Fitting a minibinder to a PTS EIIA domain

The chemical problem at this site is to cover an oily surface while accommodating the charges around it. The target, a PTS EIIA type-2 domain-containing protein from Veillonella, presents hydrophobic side chains from its strands and a short helix, bordered by loops carrying acidic and basic groups.

Target sequence: MKITDLLKPQSILLNASPTNKADAIYTLGDLMDKGGNLSDKAEYLEAVFAREESGSTGLGDGIATPHAKSAGVKEAGLAAMVVPNGVDFEALDGQPSRLFFMIAAPEGAAIM

Starting binder, 80 residues: DFITIRRIRSRRRNGNTYSVYRLRDEDDGSALLAVVERAPDGRMALPAFLFAPEISDAQFDDLIDAHERDPNKLRQLYRQ

The two are predicted to dock like this:
């Protein structure tokens, strides 16, 4: 399945206002779930939060890529969220994050 | 990670910076493009996705012009 097949219109939100890092992850989780990619949203999001503990996916320059492999993912997916005014995502450069690409993969995916 | 993101093009227009980011799937090499607008104060918007690995200068200019006319519309472009 190509990356162009992973991003569905229902998993895109252009004008979001999450209030904190966790709220941003939960909002992205809802967008991912709308794409039909998750068999267990809570299990997937637990994996995303666990991955964040090993180092922020707020890469800097306003961009964040929260992600995880999880048994709660039945099919790989991509969600996109724009927070025009920014939210603190603990980015490596200390700046607010404004463009989010959330990536979900089943356990046993060849590369992650 | 299995998806990479890289900025492949940037352009300033009317005080804003427009960038093209390529999201690439490391498994199969497929890619899509996100066109991003950043205002001087840092505010960001997402004018377009292109479901293609590249964008021409003319297409990029046309997307910027279209976005500035109707900034709330997300444009999704496919290769035909």
């Amino acid at each position: 399945m190509k990356i162009t097949d992973l991003l569905k219109p229902q998993s895109i939100l252009l004008n979001a206002s999450p209030t904190n890092k966790a709220d941003a992850i939960y909002t992205l989780g809802d967008l991912m779930d709308k794409g039909g990619n998750l068999s267990d949203k809570a299990e997937y999001l637990e994996a995303v939060f666990a991955r964040e503990e090993s180092g922020s996916t707020g890469l800097g320059d306003g961009i964040a890529t929260p992600h995880a492999k999880s048994a709660g993912v039945k099919e790989a997916g991509l969600a996109a969220m724009v927070v025009p005014n920014g939210v603190d995502f603990e980015a490596l450069d200390g700046q607010p994050s404004r463009l989010f690409f959330m990536i979900a993969a089943p356990e046993g995916a060849a590369i992650m | 990670d299995f998806i990479t993101i890289r900025r492949i093009r940037s352009r300033r227009r009317n005080g804003n910076t427009y960038s093209v980011y390529r999201l690439r799937d490391e498994d199969d090499g497929s890619a899509l493009l996100a066109v991003v607008e950043r205002a001087p104060d840092g505010r960001m918007a997402l004018p377009a996705f292109l479901f293609a690995p590249e964008i021409s200068d003319a297409q990029f200019d046309d997307l910027i012009d279209a976005h500035e006319r109707d900034p709330n519309k997300l444009r999704q472009l496919y290769r035909q």

The binder begins with its strands laid across the target's Ile3, Leu7, Phe101 and Ile103, and with arginines paired to the target's Asp61. Every structure and effect here is computed, not measured. Each mutant is built from, and compared with, the template, meaning the best design so far. Changes are always in the binder.

1. Changing aspartate 41 to serine tightens the binder's predicted hold on the target. Neither side chain makes a lasting contact from this loop position, so the contacts do not explain the gain. Removing a negative charge or altering the loop's shape might contribute. Ser41 joins the template.

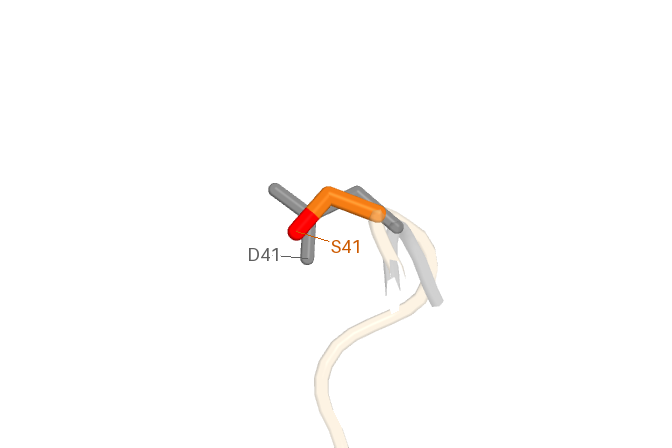
Aspartate 41 to serine, with no target residue near enough to draw; close-ups show old side chains in gray, new ones in orange and target residues in blue. Here and below, any dashes link polar atoms that lie close in one sampled model; only those that persist from model to model count as bonds in the text.

2. For isoleucine 3 to valine plus arginine 43 to glycine, predicted affinity falls sharply. The shorter valine still meets the target's Ile3 and Ile103, but glycine gives up the arginine's contact with the target's Pro84. Glycine also tends to loosen a strand. Either change could be responsible, and neither is kept.

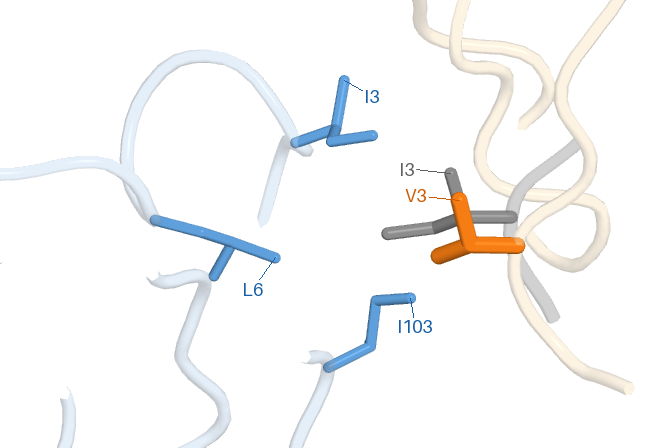
Isoleucine 3 to valine, beside target Ile3, Leu6 and Ile103.

3. Try phenylalanine 2 to methionine with leucine 23 to glutamine, and modelled binding drops steeply. Both newcomers keep the old partners, the target's Met112 and Phe101 respectively. Glutamine, however, puts a polar amide against an aromatic ring where a hydrocarbon used to sit. That is a plausible cost, though this pair cannot separate the two changes.

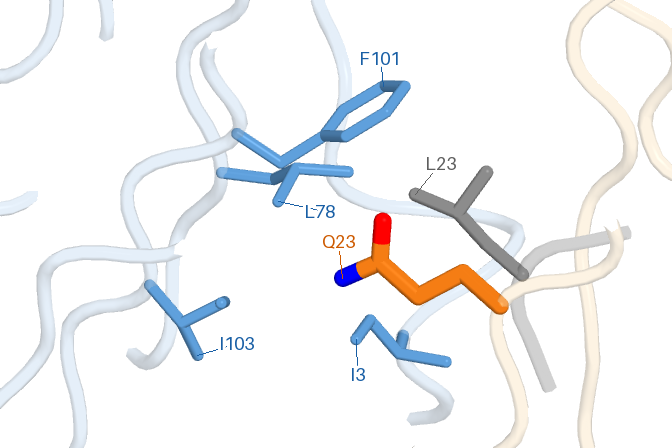
Leucine 23 to glutamine, among target Ile3, Leu78, Phe101 and Ile103.

4. With arginine 24 to methionine, alanine 31 to phenylalanine, leucine 32 to valine and arginine 43 to tyrosine, the mutant is predicted to rank far below the template. In the template, Leu32 covers the target's Ile3, Thr4 and Leu7, Arg43 rests against its Pro84, and the other two only graze it. The mutant cannot be placed reliably, so there are no new contacts to interpret.

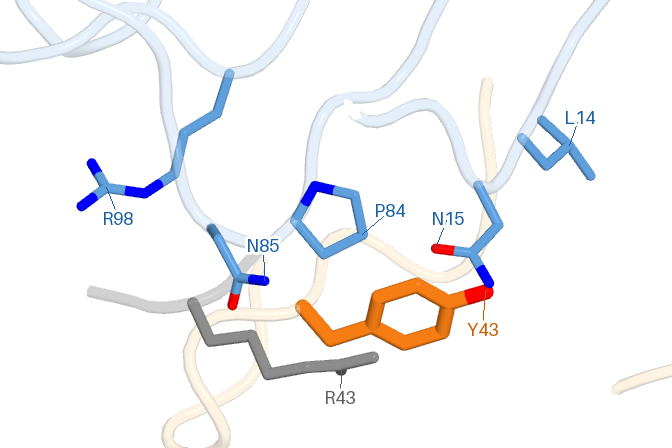
Arginine 43 to tyrosine, near target Pro84, Asn85 and Arg98.

5. The short version for serine 30 to aspartate: likely worse binding. Aspartate keeps the hydrogen bond to the backbone of the target's Ile3 and stays against its Lys2, but forms no salt bridge with that lysine. Meanwhile the binder's Leu32 loses the target's Ile3 and Thr4. A carboxylate is costly to strip of water and may disturb the neighbouring packing. Serine stays.

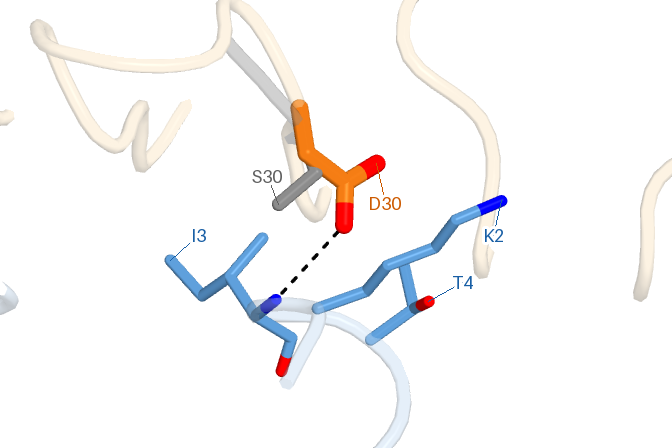
Serine 30 to aspartate, beside target Lys2, Ile3 and Thr4.

6. Changing isoleucine 5 to leucine, valine 20 to isoleucine, arginine 38 to glutamate and methionine 44 to proline leaves the predicted hold far looser. No trustworthy arrangement of the complex emerges, but chemistry suggests two suspects. Arg38 forms a salt bridge with the target's Asp61, which glutamate would repel. Met44 makes a main-chain hydrogen bond with the target's Pro84, and proline has no amide hydrogen to donate.

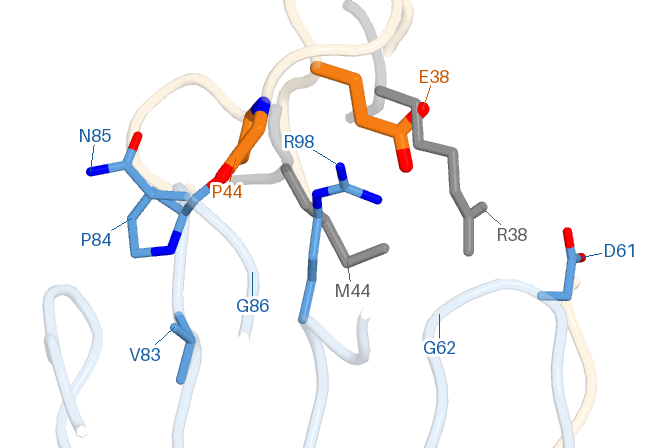
Methionine 44 to proline and arginine 38 to glutamate, near target Asp61, Pro84 and Arg98.

7. For phenylalanine 49 to isoleucine plus aspartate 65 to alanine, predicted affinity goes up. Phe49 reaches the target's Leu7, Ile12 and Phe101, whereas isoleucine keeps only Leu7, and the binder's Arg7 loses its salt bridge too. The gain is therefore not explained by added contact. Isoleucine suits a strand, and alanine suits the helix at position 65, away from the target, so a steadier fold is one possibility. Both changes enter the template.

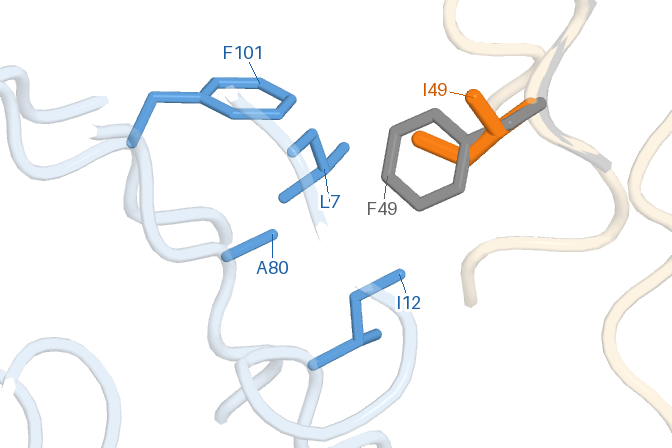
Phenylalanine 49 to isoleucine, with target Leu7, Ile12, Ala80 and Phe101.

8. Try methionine 44 to isoleucine with glutamine 59 to leucine, and modelled binding drops. Isoleucine still touches the target's Arg98 but loses its Leu99 and the main-chain bond to its Pro84. A side chain branched close to the backbone may fit this spot less well than slender methionine. Position 59 lies off the interface, though an indirect effect remains possible.

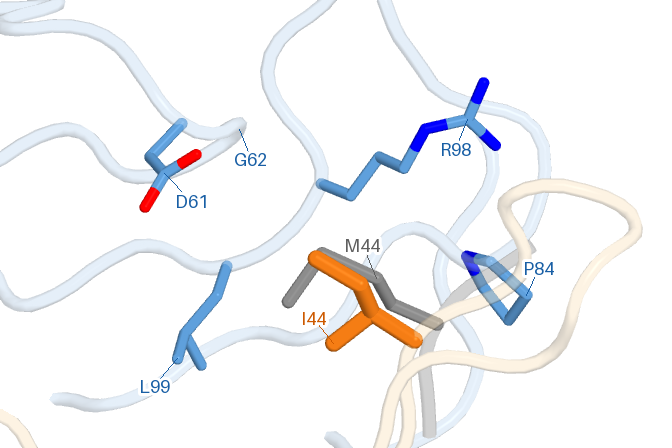
Methionine 44 to isoleucine, near target Pro84, Arg98 and Leu99.

9. With phenylalanine 2 to tryptophan and leucine 46 to asparagine, the mutant is expected to bind far less well than the template. Tryptophan extends beyond the target's Met112 to its Leu6, Ala76 and Ile103. Asparagine, though, abandons the target's Leu14 and Val82, and the binder's Ile49 and Leu74 lose their partners too. Extra contact at one end apparently cannot pay for an uncovered oily patch at the other.

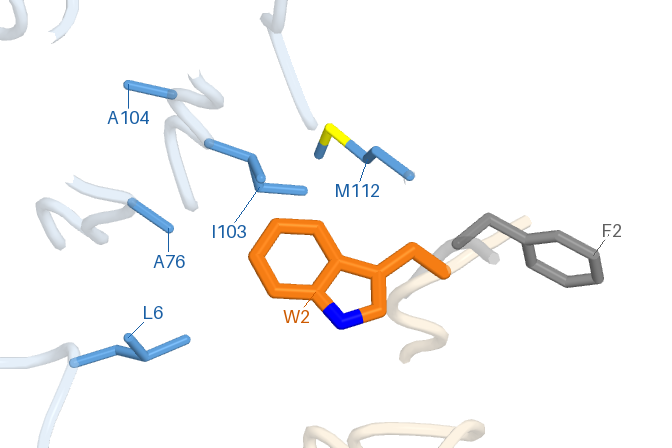
Phenylalanine 2 to tryptophan, with target Leu6, Ala76, Ile103 and Met112.

10. In short, isoleucine 3 to methionine with glycine 42 to leucine likely means much worse binding. Methionine keeps the target's Ile3 and Ile103 and adds its Ile111, while Leu42 preserves the backbone hydrogen bond to the target's Arg98. The binder's Met44, however, slips off the target's Leu99. Glycine allows backbone angles that strain leucine, which may matter, but neither change is isolated.

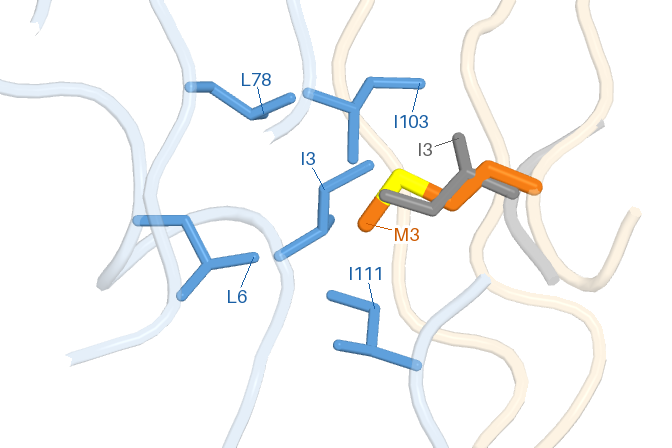
Isoleucine 3 to methionine, among target Ile3, Ile103 and Ile111.

11. Changing leucine 23 to glutamine, this time alone, greatly loosens the predicted hold. Leucine sits against the target's Phe101, while glutamine only skims that ring and the surrounding Thr65, Leu78 and Ile103. The binder's Ile5 and Ile49 also lose hydrophobic contacts, and a regained salt bridge from its Arg7 does not compensate. This largely oily pocket seems to offer an amide little in exchange for its water, which could by itself account for mutant 3.

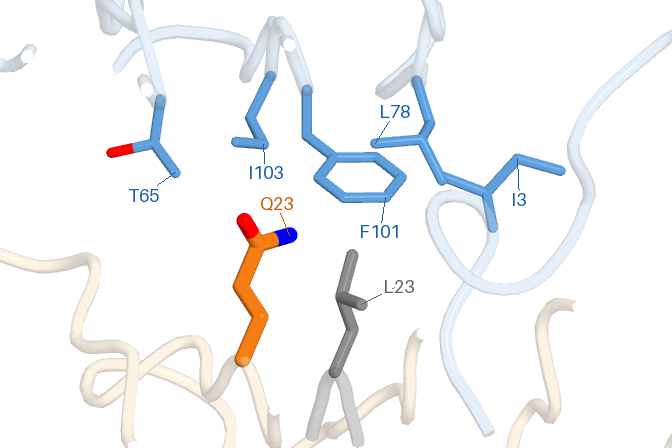
Leucine 23 to glutamine, with target Thr65, Leu78, Phe101 and Ile103.

12. For leucine 32 to tyrosine plus leucine 46 to phenylalanine, predicted affinity is sharply down. Tyrosine retains the target's Ile3 but not its Leu7. Phenylalanine holds on to the target's Val82 and trades its Leu14 for Leu99 and Phe101. The binder's Ile3, Ile5 and Ser30 also lose contacts, suggesting that one or both rings prop the surfaces apart.

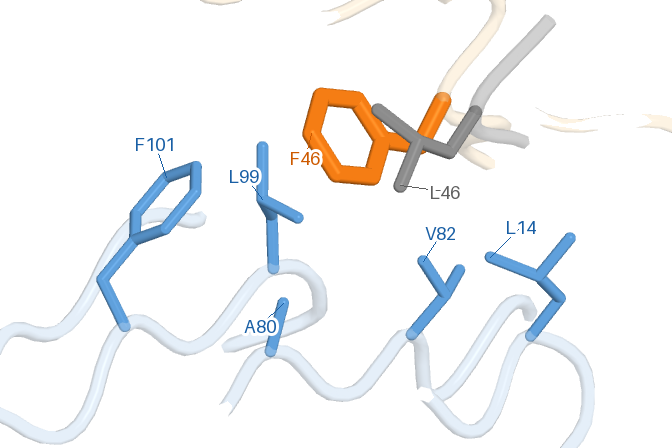
Leucine 46 to phenylalanine, among target Leu14, Val82, Leu99 and Phe101.

13. Try glutamine 76 to methionine, and modelled binding holds about steady. Glutamine only brushes the target's Pro9 and Ile12, whereas methionine settles against both. The nonpolar match is sensible, but contact at this edge appears to be worth little alone. The template keeps glutamine.

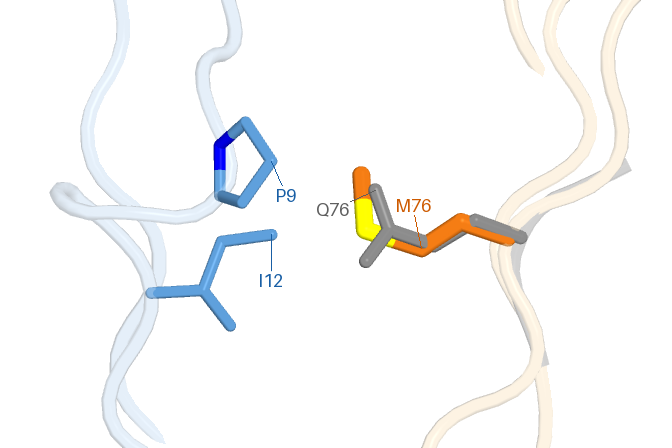
Glutamine 76 to methionine, beside target Pro9 and Ile12.

14. With leucine 23 to proline, leucine 32 to phenylalanine, arginine 38 to phenylalanine and phenylalanine 51 to leucine, the mutant likely ranks far below the template. Pro23 and Phe32 both touch the target's Phe101, but proline interrupts a strand's hydrogen bonding. Phe38 forfeits the salt bridge and hydrogen bond to the target's Asp61, and Leu51 no longer reaches its Thr4. Any of these could contribute.

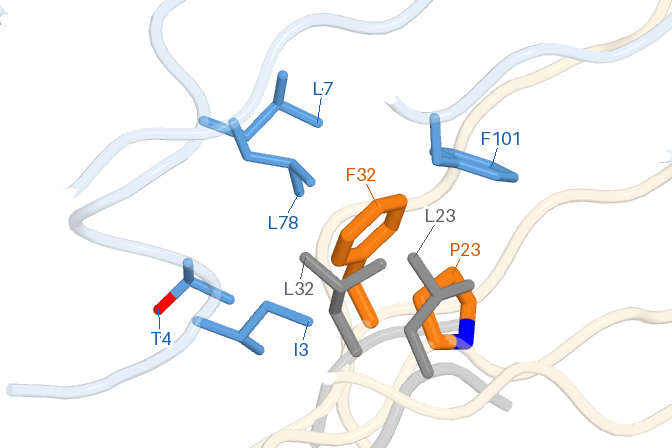
Leucine 32 to phenylalanine and leucine 23 to proline, near target Ile3, Leu7 and Phe101.

15. The short version for aspartate 28 to tyrosine, arginine 43 to histidine, alanine 45 to phenylalanine and glutamine 76 to valine: likely much worse binding. Tyrosine finds new contact with the target's Met1, Ile3 and Ala76, but the binder's own Ile3 and Ser30 lose contacts. Histidine only grazes the target's Pro84, and Phe45 and Val76 engage nothing consistently. The binder appears to shift, with no single cause identifiable.

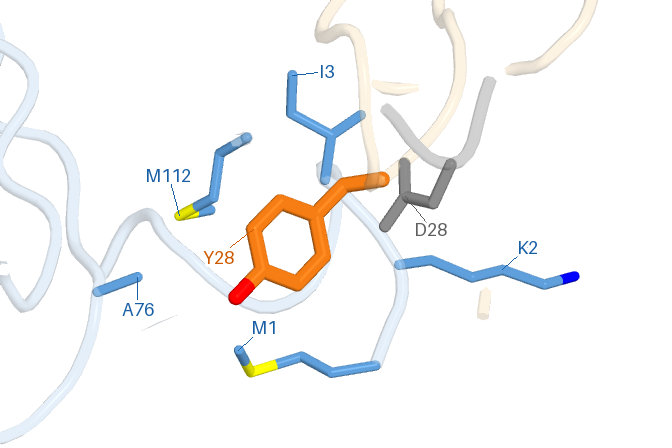
Aspartate 28 to tyrosine, with the old binder laid onto the new pose, near target Met1, Ile3 and Ala76.

16. Changing isoleucine 5 to tryptophan, leucine 23 to methionine, aspartate 27 to arginine and asparagine 72 to methionine makes the predicted hold much looser. Trp5 spreads from the target's Phe101 to its Leu59, Ile63 and Thr65, and Met23 adds its Ile3, Leu78 and Ile103. Arg27 and Met72 remain marginal. The binder's Ile3 and Ile49 each lose a partner, so the longer side chains may be crowding the centre.

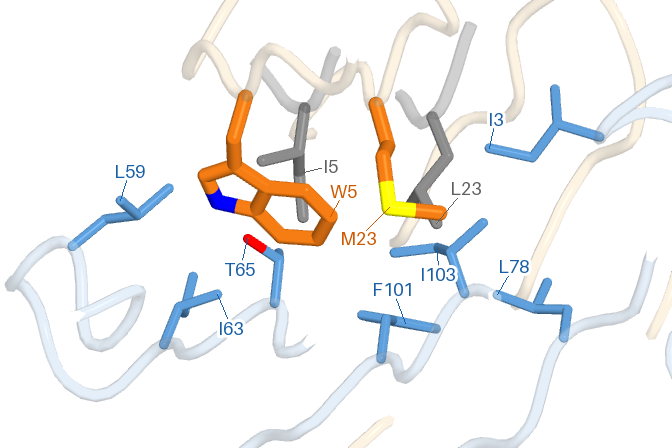
Isoleucine 5 to tryptophan and leucine 23 to methionine, around target Ile63, Leu78 and Phe101.

17. For leucine 32 to methionine, valine 36 to alanine, glutamine 76 to methionine and tyrosine 78 to arginine, predicted affinity rises. Met32 keeps the target's Ile3 but releases its Leu7, Met76 again covers its Pro9 and Ile12, and positions 36 and 78 make little or no contact. Elsewhere, the binder's Arg7, Arg43 and Leu46 engage the target's Asp61, Asn85 and Leu99 respectively, suggesting better overall seating. Met76 alone made little difference, so the gain probably needs at least one other change. All four join the template.

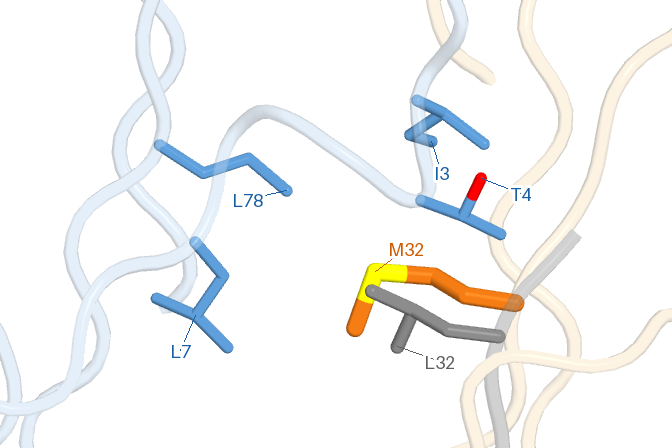
Leucine 32 to methionine, beside target Ile3, Thr4, Leu7 and Leu78.

18. Try isoleucine 49 to glycine, and modelled binding drops steeply. The contact with the target's Leu7 disappears along with the side chain. Since phenylalanine and isoleucine both serve here, the position seems to need hydrophobic bulk, to cover the target, to support the strand, or both. Isoleucine stays.

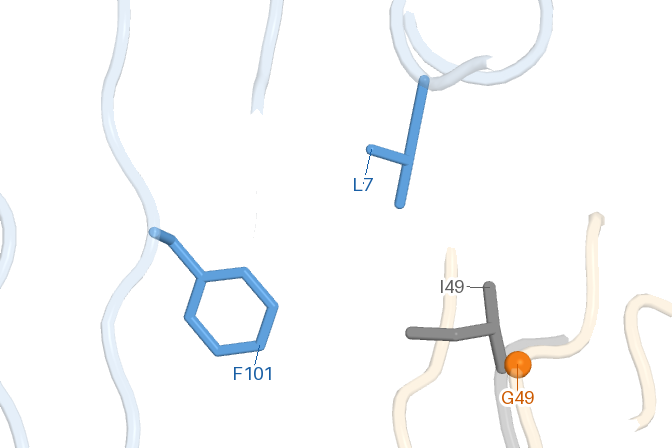
Isoleucine 49 to glycine, near target Leu7 and Phe101.

The best design is mutant 17, predicted to bind far better than the start, with a confidently modelled interface. It carries Met32, Ala36, Ser41, Ile49, Ala65, Met76 and Arg78.

Final sequence: DFITIRRIRSRRRNGNTYSVYRLRDEDDGSAMLAVAERAPSGRMALPAILFAPEISDAQFDDLIAAHERDPNKLRMLRRQ

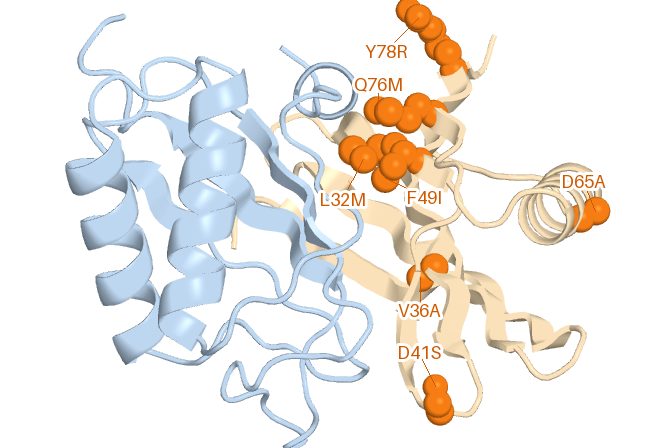
The final complex, with the target pale blue, the binder pale orange and side chains differing from the start as orange spheres.

The predictions favor a centre of medium-sized nonpolar side chains. The binder's Ile5 and Leu23 cover the target's Phe101, its Ile3 and Met32 cover the target's Ile3, Ile49 meets the target's Leu7, and Leu46 spans the target's Leu14, Val82 and Leu99. The clearest evidence, from single changes, is for keeping position 23 nonpolar, a hydrophobic side chain at 49, and serine over aspartate at both 30 and 41.

At the rim, the favored design pairs Arg7 and Arg38 with the target's Asp61, sets Arg43 against its Pro84 and Asn85, and uses the backbones of Gly42 and Met44 to bond with its Arg98 and Pro84. Support for these comes from the modelled contacts and grouped changes, so it is less direct.

The predictions argue against polar groups on the oily surface and, more tentatively, against prolines in contacting strands and bulky rings at binder positions 5, 32 and 46. They favor a snug overall fit over simply touching more of the target.